User: The target is 8-oxo-dGTP diphosphatase from Bacteria.
Target sequence: MIHVSAAIIKKETGEILICQRGAGGVCEYLWEFPGGKLEPGETSEECLLRECREELGIEIMVQELFAQTTYAYPEITIAFSFFRAKLIQGEPKAEVHESIKWVLPVELKFYEFCPADVAVVERLLVNQ
Starting nanobody sequence: QVQLQESGGGLVQAGGSLRLSCAVSGSDVSSLIVGWYRQAPGKQREFVASISRLGYTNYRDSVKGRFTISRDNAKNTVYLQMNSLKPEDTAVYYCNAIRMIEGGIITAYAYWGQGTQVTVSS

In silico complex, binder last:
Amino acid sequence: MIHVSAAIIKKETGEILICQRGAGGVCEYLWEFPGGKLEPGETSEECLLRECREELGIEIMVQELFAQTTYAYPEITIAFSFFRAKLIQGEPKAEVHESIKWVLPVELKFYEFCPADVAVVERLLVNQ
Amino acid sequence: QVQLQESGGGLVQAGGSLRLSCAVSGSDVSSLIVGWYRQAPGKQREFVASISRLGYTNYRDSVKGRFTISRDNAKNTVYLQMNSLKPEDTAVYYCNAIRMIEGGIITAYAYWGQGTQVTVSS
């Protein structure tokens, strides 16, 4: 089983950061919440801090767990943990992503998301 | 246990149409996020389309405008209408469902069908 952490990063305006995947792969050009695989010995918070620095050039404060999903492929199971987070410092850069955007929660419905993120999007559309 | 049964695959000429069906049992289809993936020989499985519990649809960019996903709650079935088919659409198409379990934290589990072959000849 692979463990992946992702962050629902909110800035003071209430906008949430979403990232568009590049060419290739399962979710080509689909949108997602930023994150990555846990490294050995890494906590979810350490993973999210590292991934946000490396991929986006930002500092975040990791908050509470928002959702957990388990996505079983025929050859491997991926466990996703989604955390709320706040932007602390920096302006996100699309270093590895095709595009990035700050969007209000109600605007999430206008974007095509990776399947693993759809459950989180639905929850955010309903109550936050 | 959620079970998925795909049908509607086959051979079609380029420019033609097919409708794939995914019959769902073990849960109401309206309580699931249901979608389609495809895998061509030697390639990674890729997302095609999905429909959320709230009815929002998502599409892979290369199929948007040609494919339409829909849900029939009375038949507990999800459809993928594939129009203007191209040879690059040739693949095994898999139905996927995500079952959500409500709580303080959302828990979700994915289920897969066995796949149906779509072959588009030039």
The structures here are predicted, and every verdict on binding is computed from them; nothing is measured.

User: The first mutant has valine in place of Asn96 and leucine in place of Ile106, both in CDR3. What do these replacements do to binding?

Advisor: They are predicted to weaken it. In the template, the starting design, Ile106 packs on the target's Ala67 and Arg123 and pairs backbone to backbone with Gln68, while Asn96 only grazes Tyr71. The mutant gets no reliable placement on the target, so its new contacts can't be read. Leucine is as greasy as isoleucine but branches differently, which may fit less well here. The template stays. (Numbers simply count along each chain, not by an antibody scheme.)

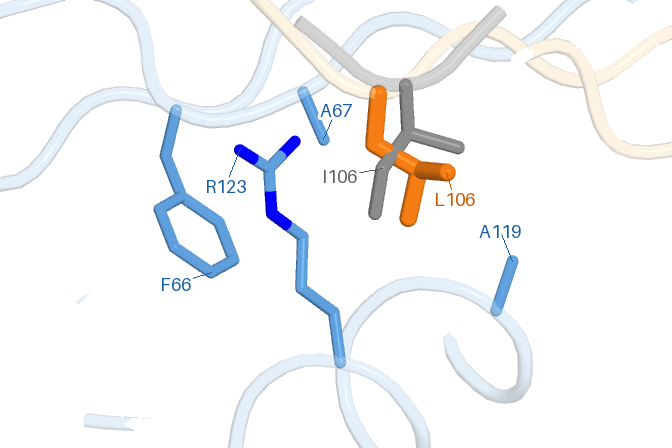
Leucine in place of the binder's Ile106, near the target's Phe66, Ala67, Ala119 and Arg123; old side chain gray, new one orange, target residues blue. In every panel, a dashed line is a polar contact in that particular model; some don't hold up in repeat predictions, and the text doesn't count them.

User: Next, asparagine replaces Arg53 and isoleucine replaces Leu54, both in CDR2, and histidine replaces Asn96. True or false: this mutant binds less tightly than the template.

Advisor: True, by prediction. Arg53 forms a salt bridge with the target's Glu122, and the backbones of Arg53 and Leu54 both hydrogen-bond to that residue. Asparagine has no charge to offer Glu122, a likely part of the loss, though three replacements share the blame. The modelled pose is again unreliable, and the template is unchanged.

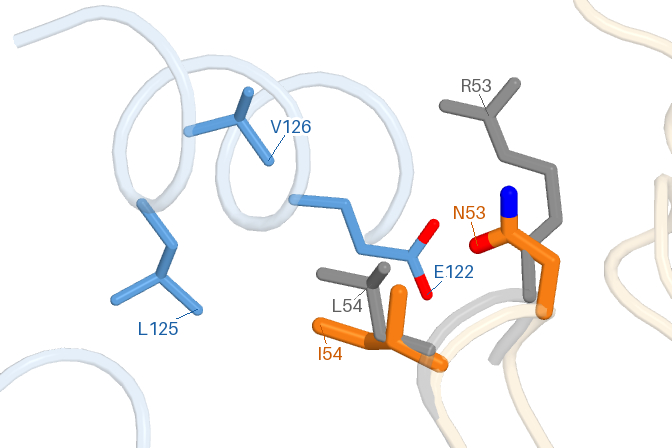
Asparagine in place of Arg53 and isoleucine in place of Leu54, near the target's Glu122, Leu125 and Val126.

User: Now valine replaces Ile33 in CDR1, leucine replaces Ala108 and glycine replaces Ala110, the last two in CDR3. What happens to binding?

Advisor: It probably improves. Val33 keeps Ile33's packing on the target's Val118 and Ala119 and adds Pro115. Ala108 packs on Thr69 and pairs through its backbone with Gln68 and Thr70; Leu108 still packs on Thr69, reaches Ala119, and has backbone bonds to Gln68 and Thr69. Gly110 gives up a backbone pairing with Thr70 and most of its touch on Tyr71. The larger apolar side chain at 108 may help, but the three changes aren't separated. All three carry forward into the new template.

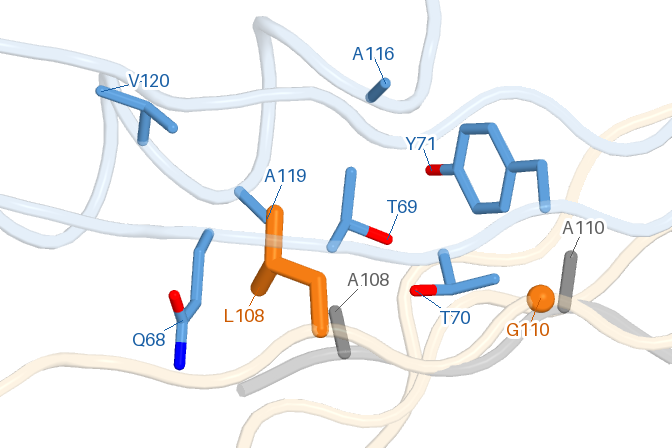
Leucine in place of Ala108 and glycine in place of Ala110, near the target's Gln68, Thr69, Thr70, Tyr71, Ala116, Ala119 and Val120.

User: On that template, glutamate replaces Tyr56 in CDR2 and tyrosine replaces Ile106. Does this strengthen binding?

Advisor: No, binding is predicted to get weaker. Tyr106 keeps all of Ile106's contacts and even gains hydrogen bonds to the target's Arg123 and Asn127. Tyr56, however, packs on Lys109, and Glu56 hardly meets it. Elsewhere, Val33 loses Val118 and Ala119. Glutamate lacks tyrosine's broad ring, which may matter more than its attraction to lysine. Neither replacement is kept.

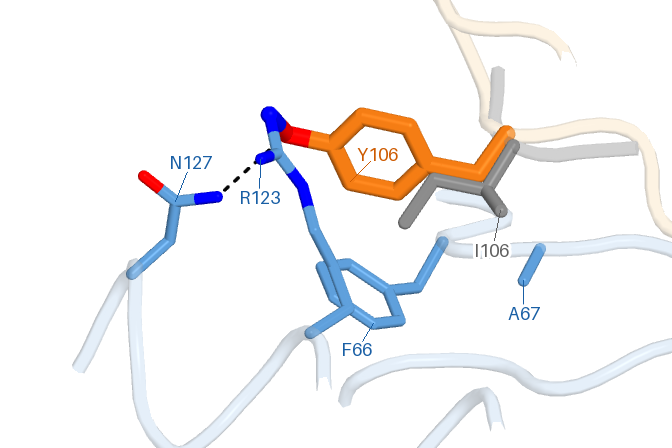
Tyrosine in place of Ile106, near the target's Phe66, Ala67, Arg123 and Asn127.

User: Isoleucine returns in place of Val33, and serine replaces Met100 in CDR3. What do these replacements do to binding?

Advisor: Nothing notable; predicted binding holds steady. Ile33 still packs on the target's Val118 and Ala119 but drops Pro115. Met100 packs on Ala119, while the shorter, polar Ser100 has no lasting contact. Other binder residues make up ground: Tyr56 gains Leu125, and the side chain of Asn58 hydrogen-bonds to the backbone of Phe113. Those gains may offset the losses. The template keeps Val33 and Met100.

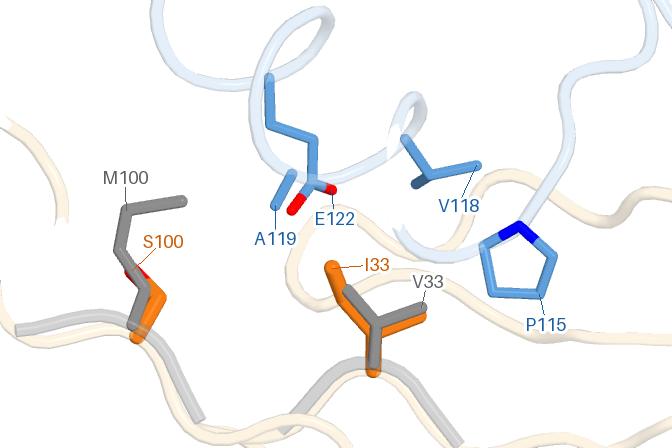
Isoleucine in place of Val33 and serine in place of Met100, near the target's Pro115, Val118, Ala119 and Glu122.

User: Two aspartates come next in CDR2, in place of Gly55 and Asn58. True or false: this mutant binds less tightly than the template.

Advisor: True, and by a wide predicted margin. Gly55 has no steady contact with the target, but Asn58 packs on Glu112. An aspartate at 58 would put a negative charge beside another, so repulsion is a likely contributor. No dependable pose emerges, and the template stands.

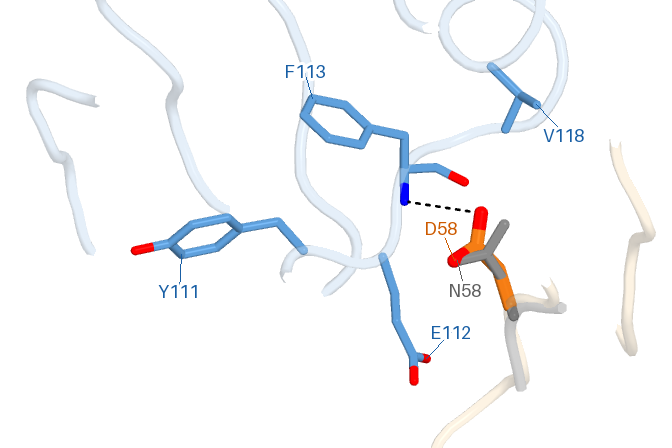
Aspartate in place of Asn58, near the target's Tyr111, Glu112, Phe113 and Val118.

User: Serine replaces Arg53, and tyrosine replaces Ile98 in CDR3. What happens to binding?

Advisor: It probably deteriorates badly. Arg53 has its salt bridge and backbone hydrogen bond with the target's Glu122; Ile98 packs on Tyr71, Pro115 and Ala116. Serine cannot supply the positive charge, which may account for some of the drop, but tyrosine at 98 could be just as much to blame. The complex has no trustworthy model, and both original residues remain.

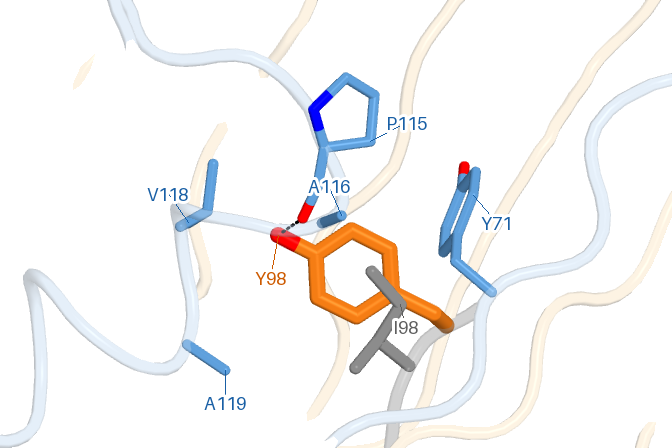
Tyrosine in place of Ile98, near the target's Tyr71, Pro115, Ala116, Val118 and Ala119.

User: Then asparagine replaces Tyr56, phenylalanine replaces Ile98 and alanine replaces Ile106. Does this strengthen binding?

Advisor: No, it is predicted to be far weaker. The template has Tyr56 on the target's Lys109, Ile98 on Tyr71, Pro115 and Ala116, and Ile106 on Phe66, Ala67 and Arg123. Alanine is too small to cover what Ile106 covers, a plausible part of the loss. With three replacements and no settled pose, the shares can't be divided. The template is unchanged.

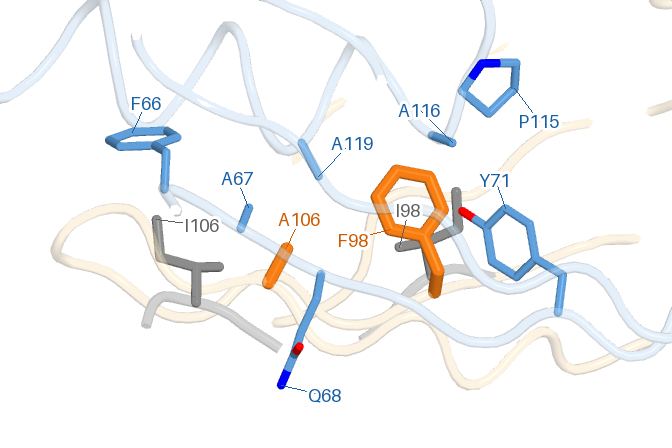
Alanine in place of Ile106 and phenylalanine in place of Ile98, laid onto the template's pose, near the target's Phe66, Ala67, Gln68, Tyr71, Pro115, Ala116 and Ala119.

User: Tryptophan replaces Tyr59, at the end of CDR2, and valine replaces Ile105 in CDR3. What do these replacements do to binding?

Advisor: They are predicted to strengthen it. Locally little changes: the backbone of residue 59 still hydrogen-bonds to the target's Glu112, and Val105 packs on Leu65, Ala67 and Gln68 just as Ile105 does. The differences lie elsewhere. Gln44 and Asn58 gain side-chain hydrogen bonds to the backbones of Val26 and Phe113, and the binder's Asp61 no longer sits close to Glu112. Relief of that like-charge pair may help. Trp59 and Val105 both join the template.

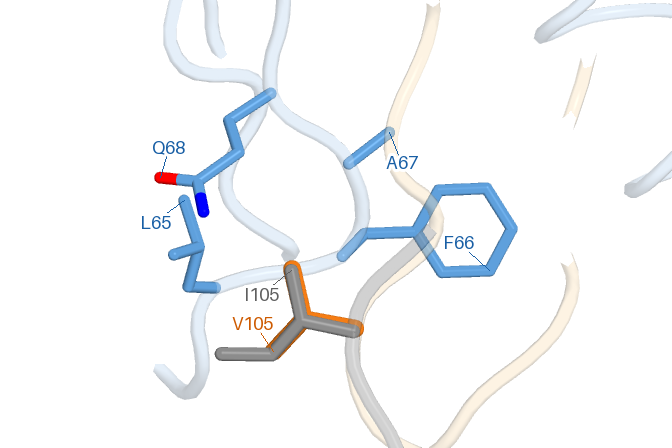
Valine in place of Ile105, near the target's Leu65, Phe66, Ala67 and Gln68.

User: Serine now replaces Tyr56, and valine replaces Leu108. True or false: this mutant binds less tightly than the template.

Advisor: True, much less tightly by prediction. Tyr56 packs on the target's Lys109, and Leu108 packs on Thr69 and Ala119 while its backbone bonds to Gln68 and Thr69. Serine has no ring to lay against Lys109, and this may contribute; valine's smaller side chain may too. The pose is unresolved, so Tyr56 and Leu108 stay.

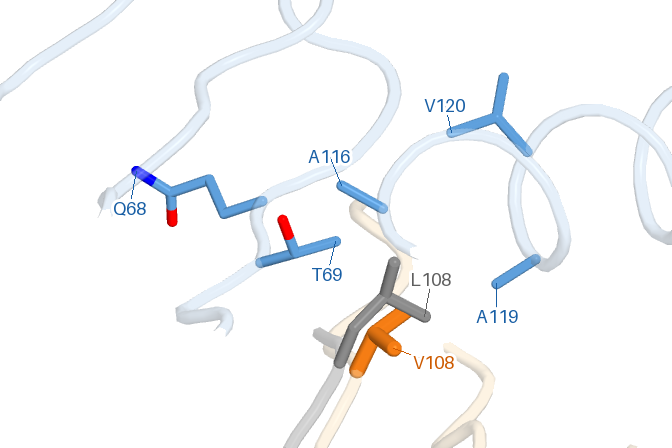
Valine in place of Leu108, near the target's Gln68, Thr69, Ala116, Ala119 and Val120.

User: Serine replaces Leu54, and methionine replaces Val105. What happens to binding?

Advisor: It probably deteriorates sharply. Leu54 packs on the target's Glu122 and bonds to it through its backbone; Val105 packs on Leu65, Ala67 and Gln68. Serine is small and polar, so it likely gives up the packing at 54. Whether methionine also does harm can't be told from this pair. The template keeps Leu54 and Val105.

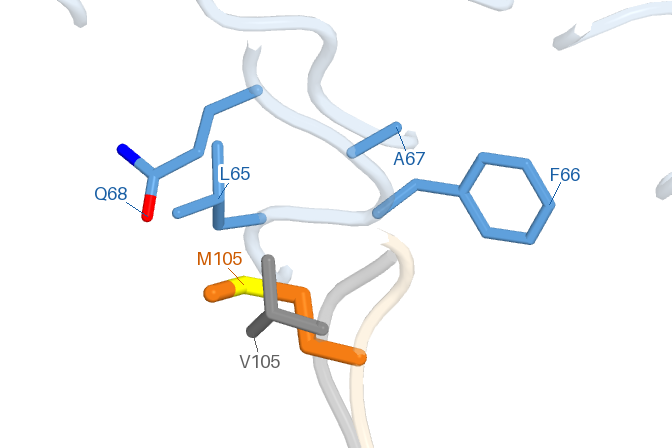
Methionine in place of Val105, near the target's Leu65, Phe66, Ala67 and Gln68.

User: Valine replaces Leu54, and arginine replaces Ile106. Does this strengthen binding?

Advisor: No, binding is predicted to become far weaker. Ile106 lies against the target's Arg123, so an arginine there would bring two positive charges together, a probable source of trouble. Valine at 54 is apolar but smaller than leucine, and its share is unknown. Neither is carried forward.

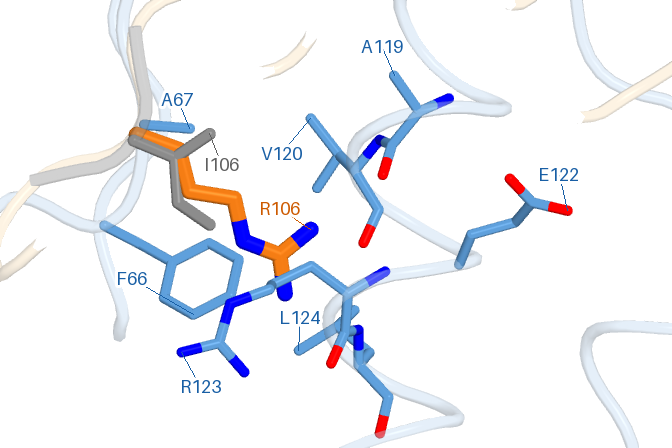
Arginine in place of Ile106, laid onto the template's pose, near the target's Phe66, Ala67, Ala119, Val120, Glu122, Arg123 and Leu124.

User: Glycine replaces Ser50 and phenylalanine replaces Leu54, both in CDR2, while aspartate replaces Glu102 in CDR3. What do these replacements do to binding?

Advisor: They are predicted to weaken it greatly. Ser50 just brushes the target's Pro115, Leu54 packs on Glu122, and Glu102 forms a salt bridge with Arg123. Aspartate keeps the negative charge but is shorter, so it may not reach Arg123 as well. Phenylalanine's bulk at 54 is another candidate. The template remains.

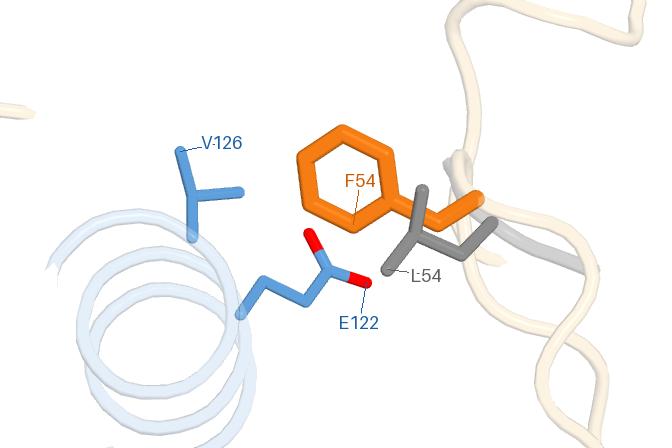
Phenylalanine in place of Leu54, near the target's Glu122 and Val126.

User: Asparagine replaces Glu102, and serine replaces Tyr109, also in CDR3. True or false: this mutant binds less tightly than the template.

Advisor: True, and the predicted drop is large. Asparagine is uncharged, so the salt bridge with the target's Arg123 cannot form, which probably counts against it. Tyr109 has only a marginal touch on Thr69, so the contacts give little reason to blame its loss, though they don't clear it. Both original residues stay.

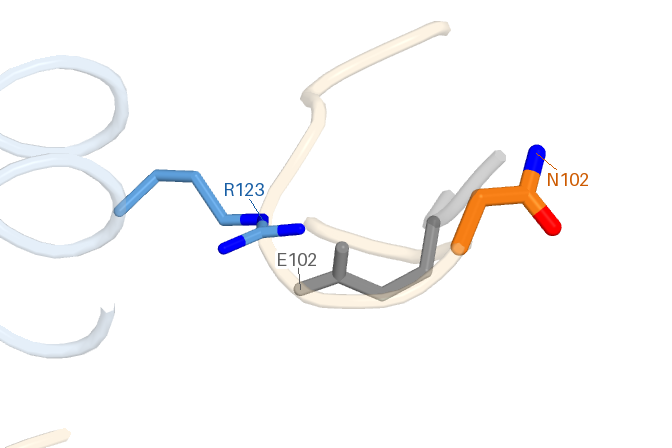
Asparagine in place of Glu102, laid onto the template's pose, near the target's Arg123.

User: Isoleucine replaces Ser52 in CDR2, and glutamine replaces Thr107 in CDR3. What happens to binding?

Advisor: It probably improves by a large margin. Ser52 hydrogen-bonds to the target's Glu122 and packs on it; Ile52 keeps only the packing. Residue 107 has slight contact either way, with Gln68 before and Thr70 after. The whole binder shifts: Ser50 gains a hydrogen bond to Glu112 and Phe47 packs there, while Val33 loses Pro115 and Ala119. The gain may come from the new pose more than from either side chain, but the contacts don't settle it. Both replacements are carried forward.

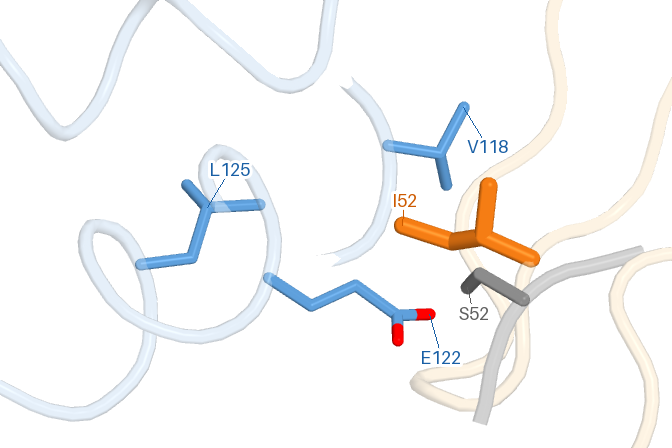
Isoleucine in place of Ser52, near the target's Val118, Glu122 and Leu125.

User: Which design is best overall?

Advisor: This last one, predicted to bind far more strongly than the start. It carries Val33, Ile52, Trp59, Val105, Gln107, Leu108 and Gly110.
Final nanobody sequence: QVQLQESGGGLVQAGGSLRLSCAVSGSDVSSLVVGWYRQAPGKQREFVASIIRLGYTNWRDSVKGRFTISRDNAKNTVYLQMNSLKPEDTAVYYCNAIRMIEGGVIQLYGYWGQGTQVTVSS

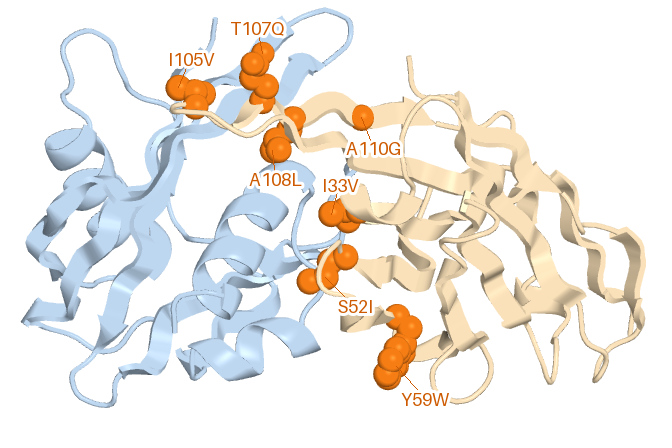
The whole final complex, target pale blue and binder pale orange, with side chains that differ from the start as orange spheres.

User: So what does this target want from a binder?

Advisor: The predictions favor three things, though replacements always came in groups, so no position is proven alone.

First, charges that match. Arg53 faces the target's Glu122 and Glu102 faces Arg123; uncharged stand-ins at either position, and even the shorter aspartate at 102, appear only in weaker mutants. Avoid adding negative charge near Glu112, as with aspartate at 58, or positive charge at 106 near Arg123.

Second, apolar side chains of the right shape. Leucine at 54 and isoleucine at 106 outlast every alternative tried, larger or smaller. Isoleucine at 98 is favored over phenylalanine and tyrosine, and leucine at 108 over valine. Valine suits 105, and 33 accepts valine or isoleucine. Isoleucine at 52 comes with the largest gain. In the final model, CDR3 also runs its backbone along the target's strand from Gln68 to Ala72, so that pairing is worth protecting.

Third, an aromatic ring at 56 to cover Lys109: glutamate, asparagine and serine all coincide with losses. Met100 seems more open to change, since serine there, alongside isoleucine at 33, leaves predicted binding level.